Designing a minibinder against a Kouleothrix DUF4145 protein

The binder covers a patch of the target, a DUF4145 domain-containing protein from Kouleothrix sp., where a pair of strands and their loops lie beside a largely hydrophobic helical surface. All structures and outcomes here are a model's predictions, plausible but not checked by experiment.

Target sequence: MLNFKRLTTTNWLEADETSKLFGRVSPDGTFVAMTGEDWLEFILTPKLAAIVPSEVHDLFEVARGALAYGYFFYPLYTLATEQLFRVVDAAVTHKSHQCGLSRERTFNNRINALVRHGVIPQSDADKWHAIRQLRNRASHSTSQSIFTPGITMTFLEGIVADINALFSDP

Starting binder, 82 residues: MKVEDAKLKGAEDLFVEKDPKLNILRAYPRDGSQIAVIVDFKKGKVEVFDFRTGKIYEYELSEEELKNLTGEDLEELIERVQ

Computed backbone of the complex, before any changes:
């Protein structure tokens, strides 16, 4: 069972105790918890390229906000992950429409069409489909804790790179 | 064995999360590699998730391997999928 912070007027700006479990290890093996400031710096580092449509940028900022405040309320990491999936879906939808491939209605079919038409290299097809597998994995196991700060940060970095690549070619 | 007791010497190149309620260790490369390692100390099961492909590699660790788990062991698991 996940330990959910119960928000009060006195604790809402305090780090979530579960967020303090995430950090790094000093050379002697001593755990050093990530600070809110360090966490914010990490989540602000990935940038969507300016050529990416404004709708995708807007959805992305919402996800980044949820990630930032997950430090104070750990359940937000799950919501941030769901928002990141919406970001990826919006990016793929926009690119499909730009390419005249609007007949496809599902994420998977849009990826397949973009691959068939050479917009997404065949060698990249697996990583685009992996986005759905990440969500599917979390729903089929006791690993509800998969959507942790580390997993979500890794997913953020990956989708920023993928989305930027998607829009980098005409 | 309890995840709180894992010393993790040699893990300075990893981000880690120790979840005592689930008895799970999670580790992530600090260099941004798209891999996560999840060690379930209750089941002795390891999952290595490769975000680049969506593949999950599963391994089992003995009680002795869990007891002596190090940062080097975690990094070796990461290297196997790269």
């Amino acid at each position: 069972m996940l330990n959910f912070k119960r928000l009060t007027t006195t604790n809402w700006l305090e780090a979530d105790e579960t967020s303090k479990l995430f950090g790094r290890v000093s050379p002697d093996g001593t755990f050093v918890a990530m600070t809110g400031e360090d966490w914010l710096e990490f989540i602000l580092t990935p940038k969507l390229a300016a050529i990416v449509p404004s709708e995708v940028h807007d959805l992305f900022e919402v996800a980044r906000g949820a990630l930032a405040y997950g430090y104070f309320f750990y359940p937000l990491y799950t919501l941030a992950t769901e928002q990141l999936f919406r970001v990826v879906d919006a990016a793929v939808t926009h690119k499909s429409h730009q390419c005249g491939l609007s007949r496809e209605r599902t994420f998977n079919n849009r990826i397949n069409a973009l691959v068939r038409h050479g917009v997404i290299p065949q060698s990249d097809a697996d990583k685009w489909h992996a986005i759905r597998q990440l969500r599917n994995r979390a729903s089929h196991s006791t690993s509800q804790s998969i959507f942790t700060p580390g997993i979500t940060m890794t997913f953020l970095e990956g989708i920023v790179a993928d989305i930027n690549a998607l829009f980098s070619d005409p | 064995m309890k995840v709180e007791d894992a010393k993790l010497k040699g893990a300075e190149d990893l981000f880690v999360e120790k979840d005592p309620k689930l008895n799970i260790l999670r580790a992530y490369p600090r260099d941004g590699s798209q891999i996560a390692v999840i060690v379930d100390f209750k089941k002795g099961k390891v999952e290595v998730f490769d975000f680049r492909t969506g593949k999950i590699y599963e391994y089992e660790l003995s009680e002795e391997e869990l007891k002596n788990l190090t940062g080097e062991d975690l990094e070796e698991l990461i290297e196997r999928v790269q």

The binder's first strand pairs with the target's backbone at Leu21 and Gly23, while its later strands and loops face the helices around target Leu134, Ile151 and Thr154. Every swap is in the binder, and each variant is compared with the working design, the best so far.

Phe15Ser is expected to be a weaker binder. On the first strand, Phe15 lies against target Phe22, Arg24, Met34, Phe42 and Met153, whereas serine reaches only Phe22. The small polar side chain probably leaves this greasy patch poorly covered.

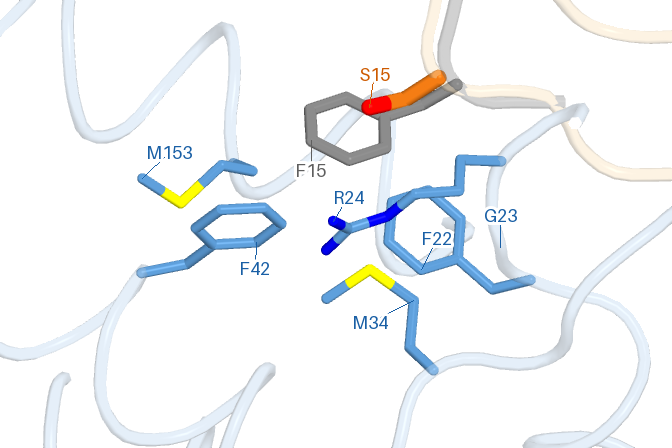
Phe15Ser, with the old side chain in gray, the new one in orange and target residues, including Phe22, Arg24, Met34, Phe42 and Met153, in blue. Here and below, any dashes link polar atoms that lie close in one sampled model; the description keeps to bonds found in a majority of the models.

Leu8Val is disfavored by the calculation. This loop leucine grazes target Val25 and Gly29; the shorter valine grazes just Val25, and binder Val16 loses touch with target Phe31. Such small changes do not clearly explain the result.

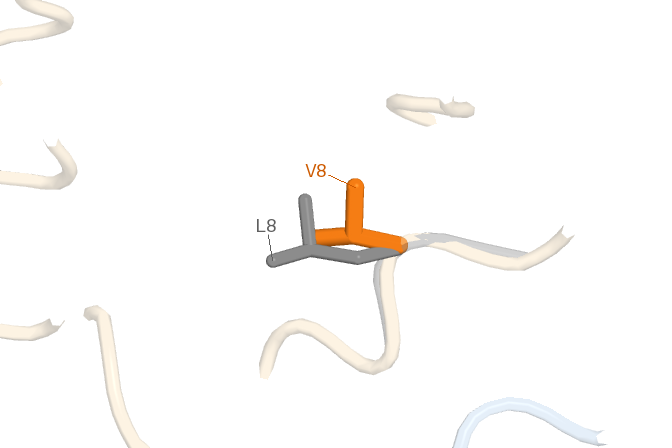
Leu8Val, with no target residue near enough to be drawn.

Together, Gly10Asn, Phe15Tyr and Tyr28Phe are superior by the score and enter the working design. In the loop, Asn10 makes a backbone hydrogen bond with target Pro27, which glycine only brushed. Tyr15 keeps the old ring's partners apart from target Phe42. On the second strand, Phe28 gives up the tyrosine's hydrogen bond to target Thr148 and its contact with Phe22, stays on Gly150 and Ile151, and adds Met153. No single swap can take the credit.

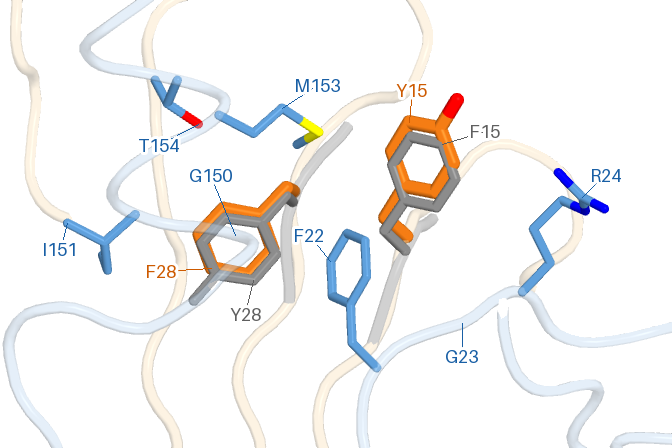
Phe15Tyr and Tyr28Phe among target Phe22, Arg24, Gly150, Ile151 and Met153.

Phe51Gln is computed to be unfavorable. The loop phenylalanine rests on target Leu134, Ile151 and Thr154, and glutamine replaces that packing with a hydrogen bond to Thr154. Binder Glu17, Gln34 and Arg52 also lose hydrogen bonds to the target's backbone. The new polar contact seems a poor trade for a ring on hydrophobic helices.

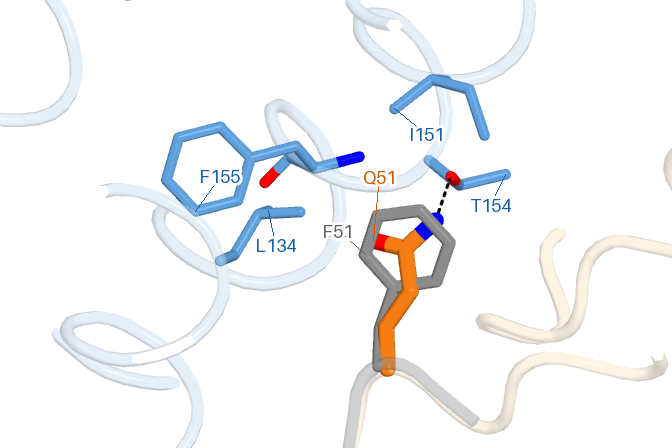
Phe51Gln beside target Leu134, Ile151, Thr154 and Phe155.

Ala11Arg is expected to be a much weaker binder. The loop alanine sits against target Val25, but arginine finds no lasting partner. Binder Tyr15 also loses target Met153, and binder Gln34 its bond to target Thr154. A long, charged side chain may fit this spot badly enough to shift the wider interface.

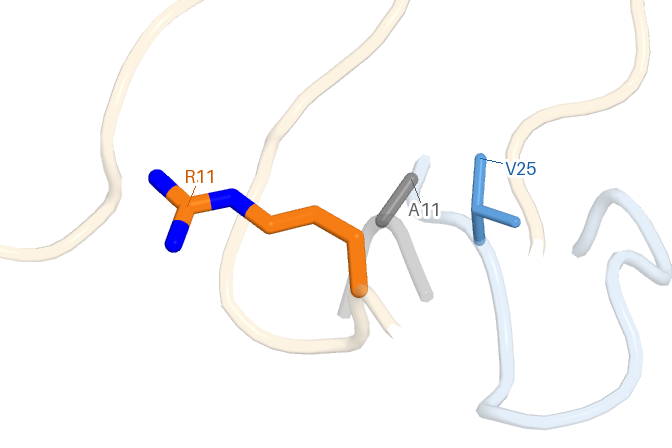
Ala11Arg next to target Val25.

The calculation favors Leu14Phe, which is carried forward. Either side chain at this first-strand position only skims target Gly23, Arg24 and Val25. Binder Val16 moves from target Val25 to Phe31, and binder Ala11 also leaves Val25. The contacts offer no clear reason for the gain.

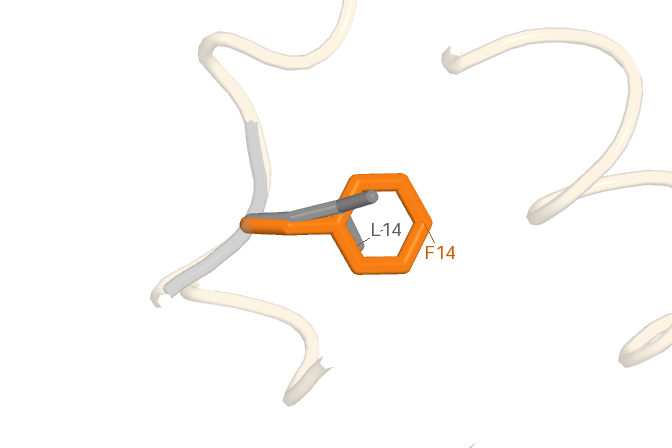
Leu14Phe, with no target residue close enough to appear.

The variant combining Glu12Leu, Glu17Val and Ile35Leu is far inferior by the score, and the model cannot place it on the target with confidence. In the working design, Glu12 leans on target Pro27 from a loop, and third-strand Ile35 just reaches target Thr154. Glu17, on the first strand, touches target Phe22 and hydrogen-bonds to Thr148 and the Gly150 backbone. Valine cannot make those side-chain bonds, a plausible cause that this grouped change does not isolate.

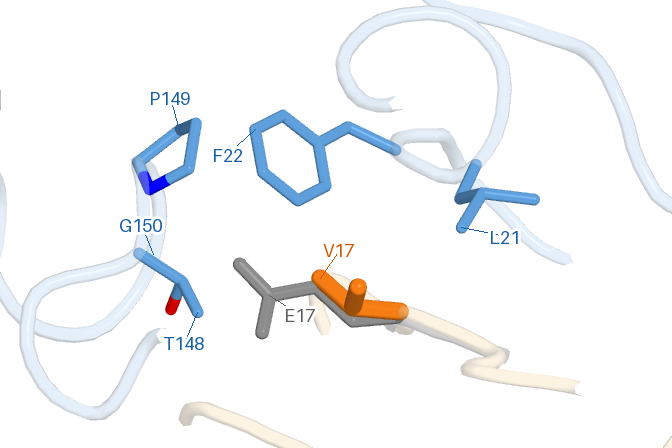
Glu17Val with target Leu21, Phe22, Thr148, Pro149 and Gly150.

Leu8Val, tried on the updated working design, leaves the score about level and is not adopted. Valine stays loosely near target Val25 and Gly29 but loses Ser26. Binder Lys7 and Lys9 gain contacts with target Gly29 and Asp28, respectively, while binder Tyr15 loses target Met153. The earlier penalty apparently depends on the surrounding design.

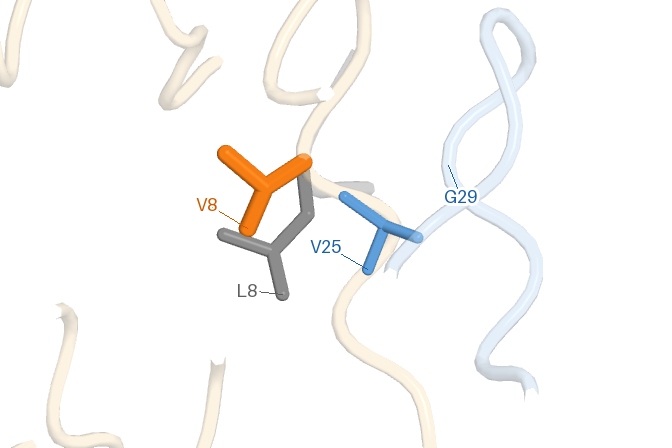
Leu8Val near target Val25 and Gly29.

Asn10Tyr, Tyr15Phe and Glu17Ile are together strongly disfavored, and no reliable bound structure emerges. The swaps alter the loop residue bonded to target Pro27, the ring over target Phe22 and Met34, and the glutamate bonded to target Thr148 and Gly150. The starting design tolerates Phe15, so suspicion falls on the others. Replacing Glu17 with a branched hydrophobic residue is common to both variants that lose their placement, which suggests, without proving, that its hydrogen bonds matter.

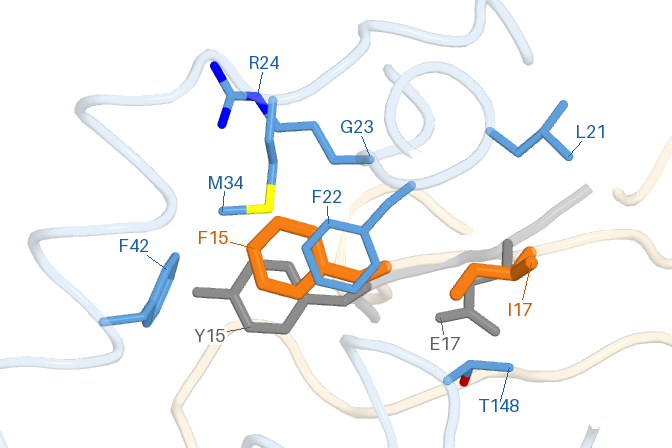
Tyr15Phe and Glu17Ile with target Leu21, Phe22, Arg24, Met34, Phe42 and Thr148.

Phe28Thr is computed to be highly unfavorable. Here the ring spans target Phe22, Gly150, Ile151 and Met153, while threonine keeps only Gly150. Binder Glu17 trades its bond to target Gly150 for one to Tyr74, and binder Lys18 loses its backbone pairing with target Leu21. The ring probably both fills a hydrophobic space and steadies the neighboring strand.

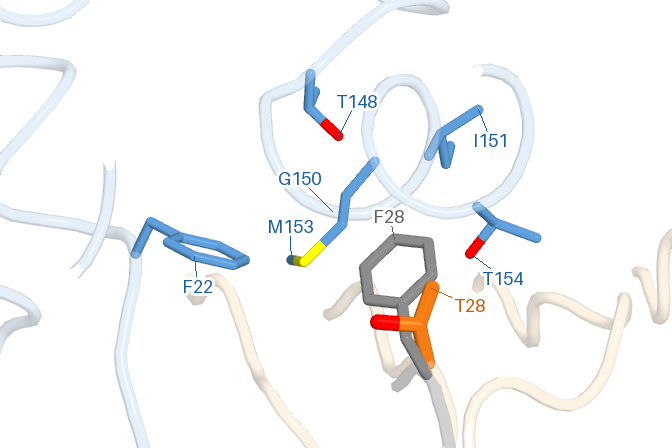
Phe28Thr amid target Phe22, Gly150, Ile151 and Met153.

Val16Met makes no appreciable difference to the calculation, so valine stays. Methionine preserves the backbone hydrogen bond with target Gly23 and lies on Val25 instead of Phe31. Strand pairing runs through the main chain, which may be why either hydrophobic side chain serves.

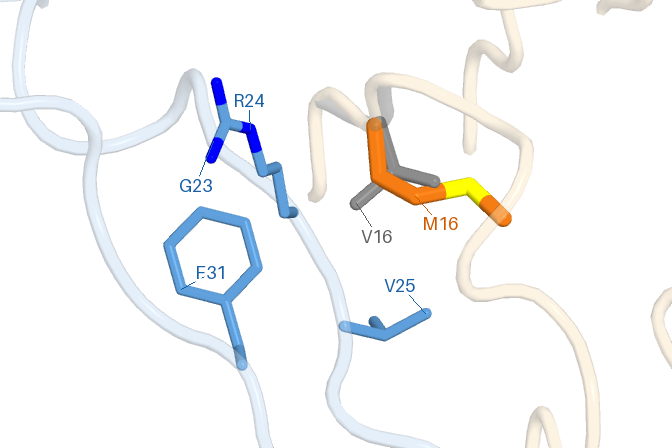
Val16Met with target Gly23, Arg24, Val25 and Phe31.

With Phe51Asn, the design is expected to be a far weaker binder. Packing against target Ile151 and Thr154 gives way to glancing contacts with Ala130, Leu134, Thr154 and Phe155, and binder Gln34 again loses its bond to the target's backbone. Like glutamine, asparagine seems too polar and too small to stand in for the ring.

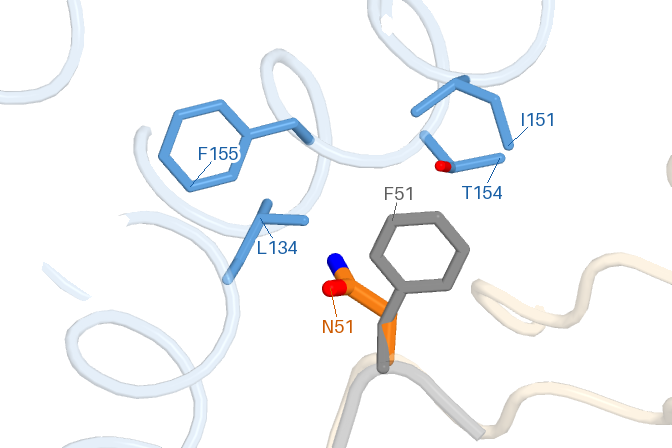
Phe51Asn facing target Leu134, Ile151, Thr154 and Phe155.

Tyr15His scores about the same as the working design, which keeps its tyrosine. Histidine holds on to target Phe22 and Arg24, and picks up Phe42 in place of Met34 and Met153. Set beside the serine result, this suggests that a flat ring matters more here than its exact identity.

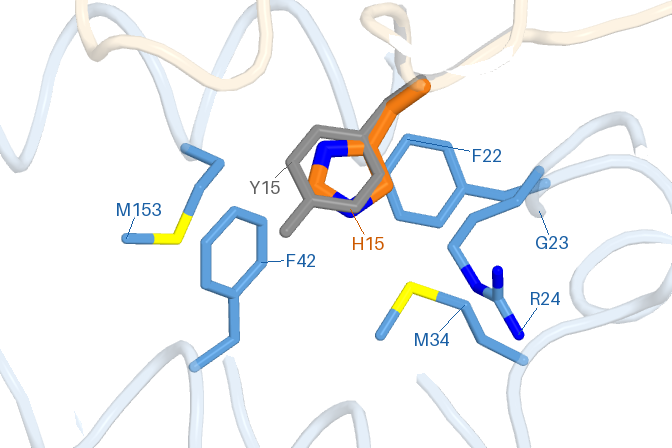
Tyr15His against target Phe22, Arg24, Met34, Phe42 and Met153.

Ala36Met is favored by the calculation and joins the working design. From the third strand, alanine hardly reaches target Ile151, whereas methionine settles against it, probably adding useful hydrophobic burial. Elsewhere, binder Lys7 meets target Gly29 and hydrogen-bonds to Thr30, and binder Lys9 meets target Asp28. Binder Arg26 and Phe28 lose target Thr148 and Phe22, respectively.

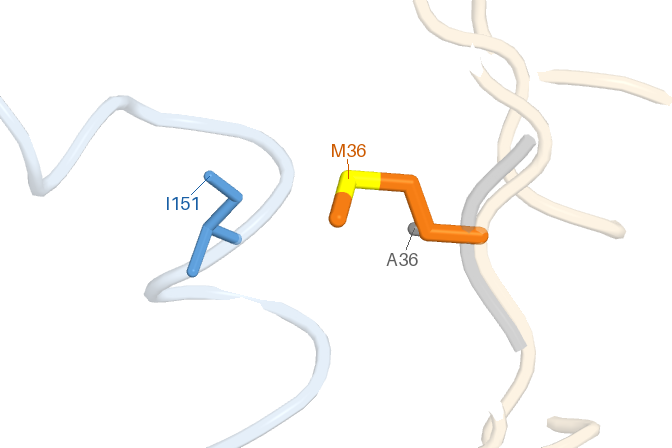
Ala36Met beside target Ile151.

Glu12Asp is computed to be roughly neutral and is left out. The shorter acid still rests on target Pro27, although binder Lys7 and Lys9 slip off target Gly29 and Asp28. Those loop contacts appear to contribute little.

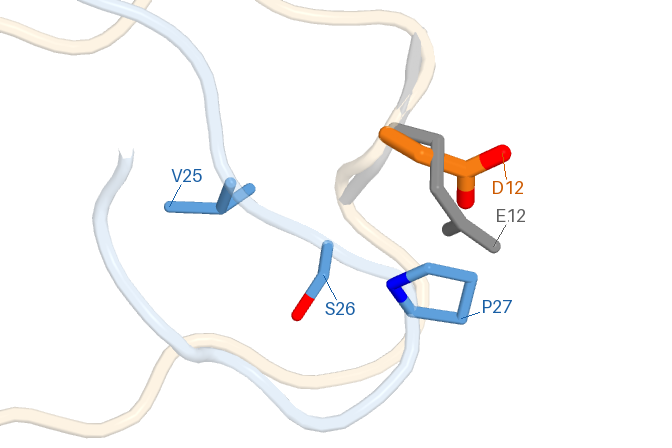
Glu12Asp near target Val25, Ser26 and Pro27.

The best design overall carries Gly10Asn, Leu14Phe, Phe15Tyr, Tyr28Phe and Ala36Met. It is far superior to the start by the score, and its interface is predicted with confidence.

Final binder: MKVEDAKLKNAEDFYVEKDPKLNILRAFPRDGSQIMVIVDFKKGKVEVFDFRTGKIYEYELSEEELKNLTGEDLEELIERVQ

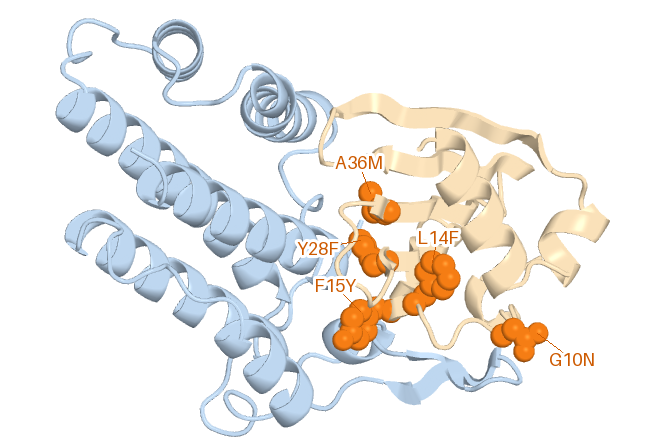
The final complex, with the target in pale blue, the binder in pale orange and side chains that differ from the start as orange spheres.

For this target, the predictions favor a paired strand backed by large hydrophobic side chains. Binder positions 16 and 18 supply backbone bonds to target Gly23 and Leu21, with valine or methionine acceptable at 16. Position 15 suits an aromatic ring over target Phe22 and Arg24. Phenylalanine at 28 covers target Gly150, Ile151 and Met153, phenylalanine at 51 covers target Leu134, Ile151 and Thr154, and methionine at 36 adds packing on Ile151. Phenylalanine is also favored at 14, for unclear reasons.

Glu17 looks worth keeping for its bonds to target Thr148 and Gly150, though that evidence comes only from grouped swaps, while either acid serves at binder position 12. The calculation disfavors arginine at binder position 11 and, most consistently, smaller polar residues without a ring at 15, 28 and 51.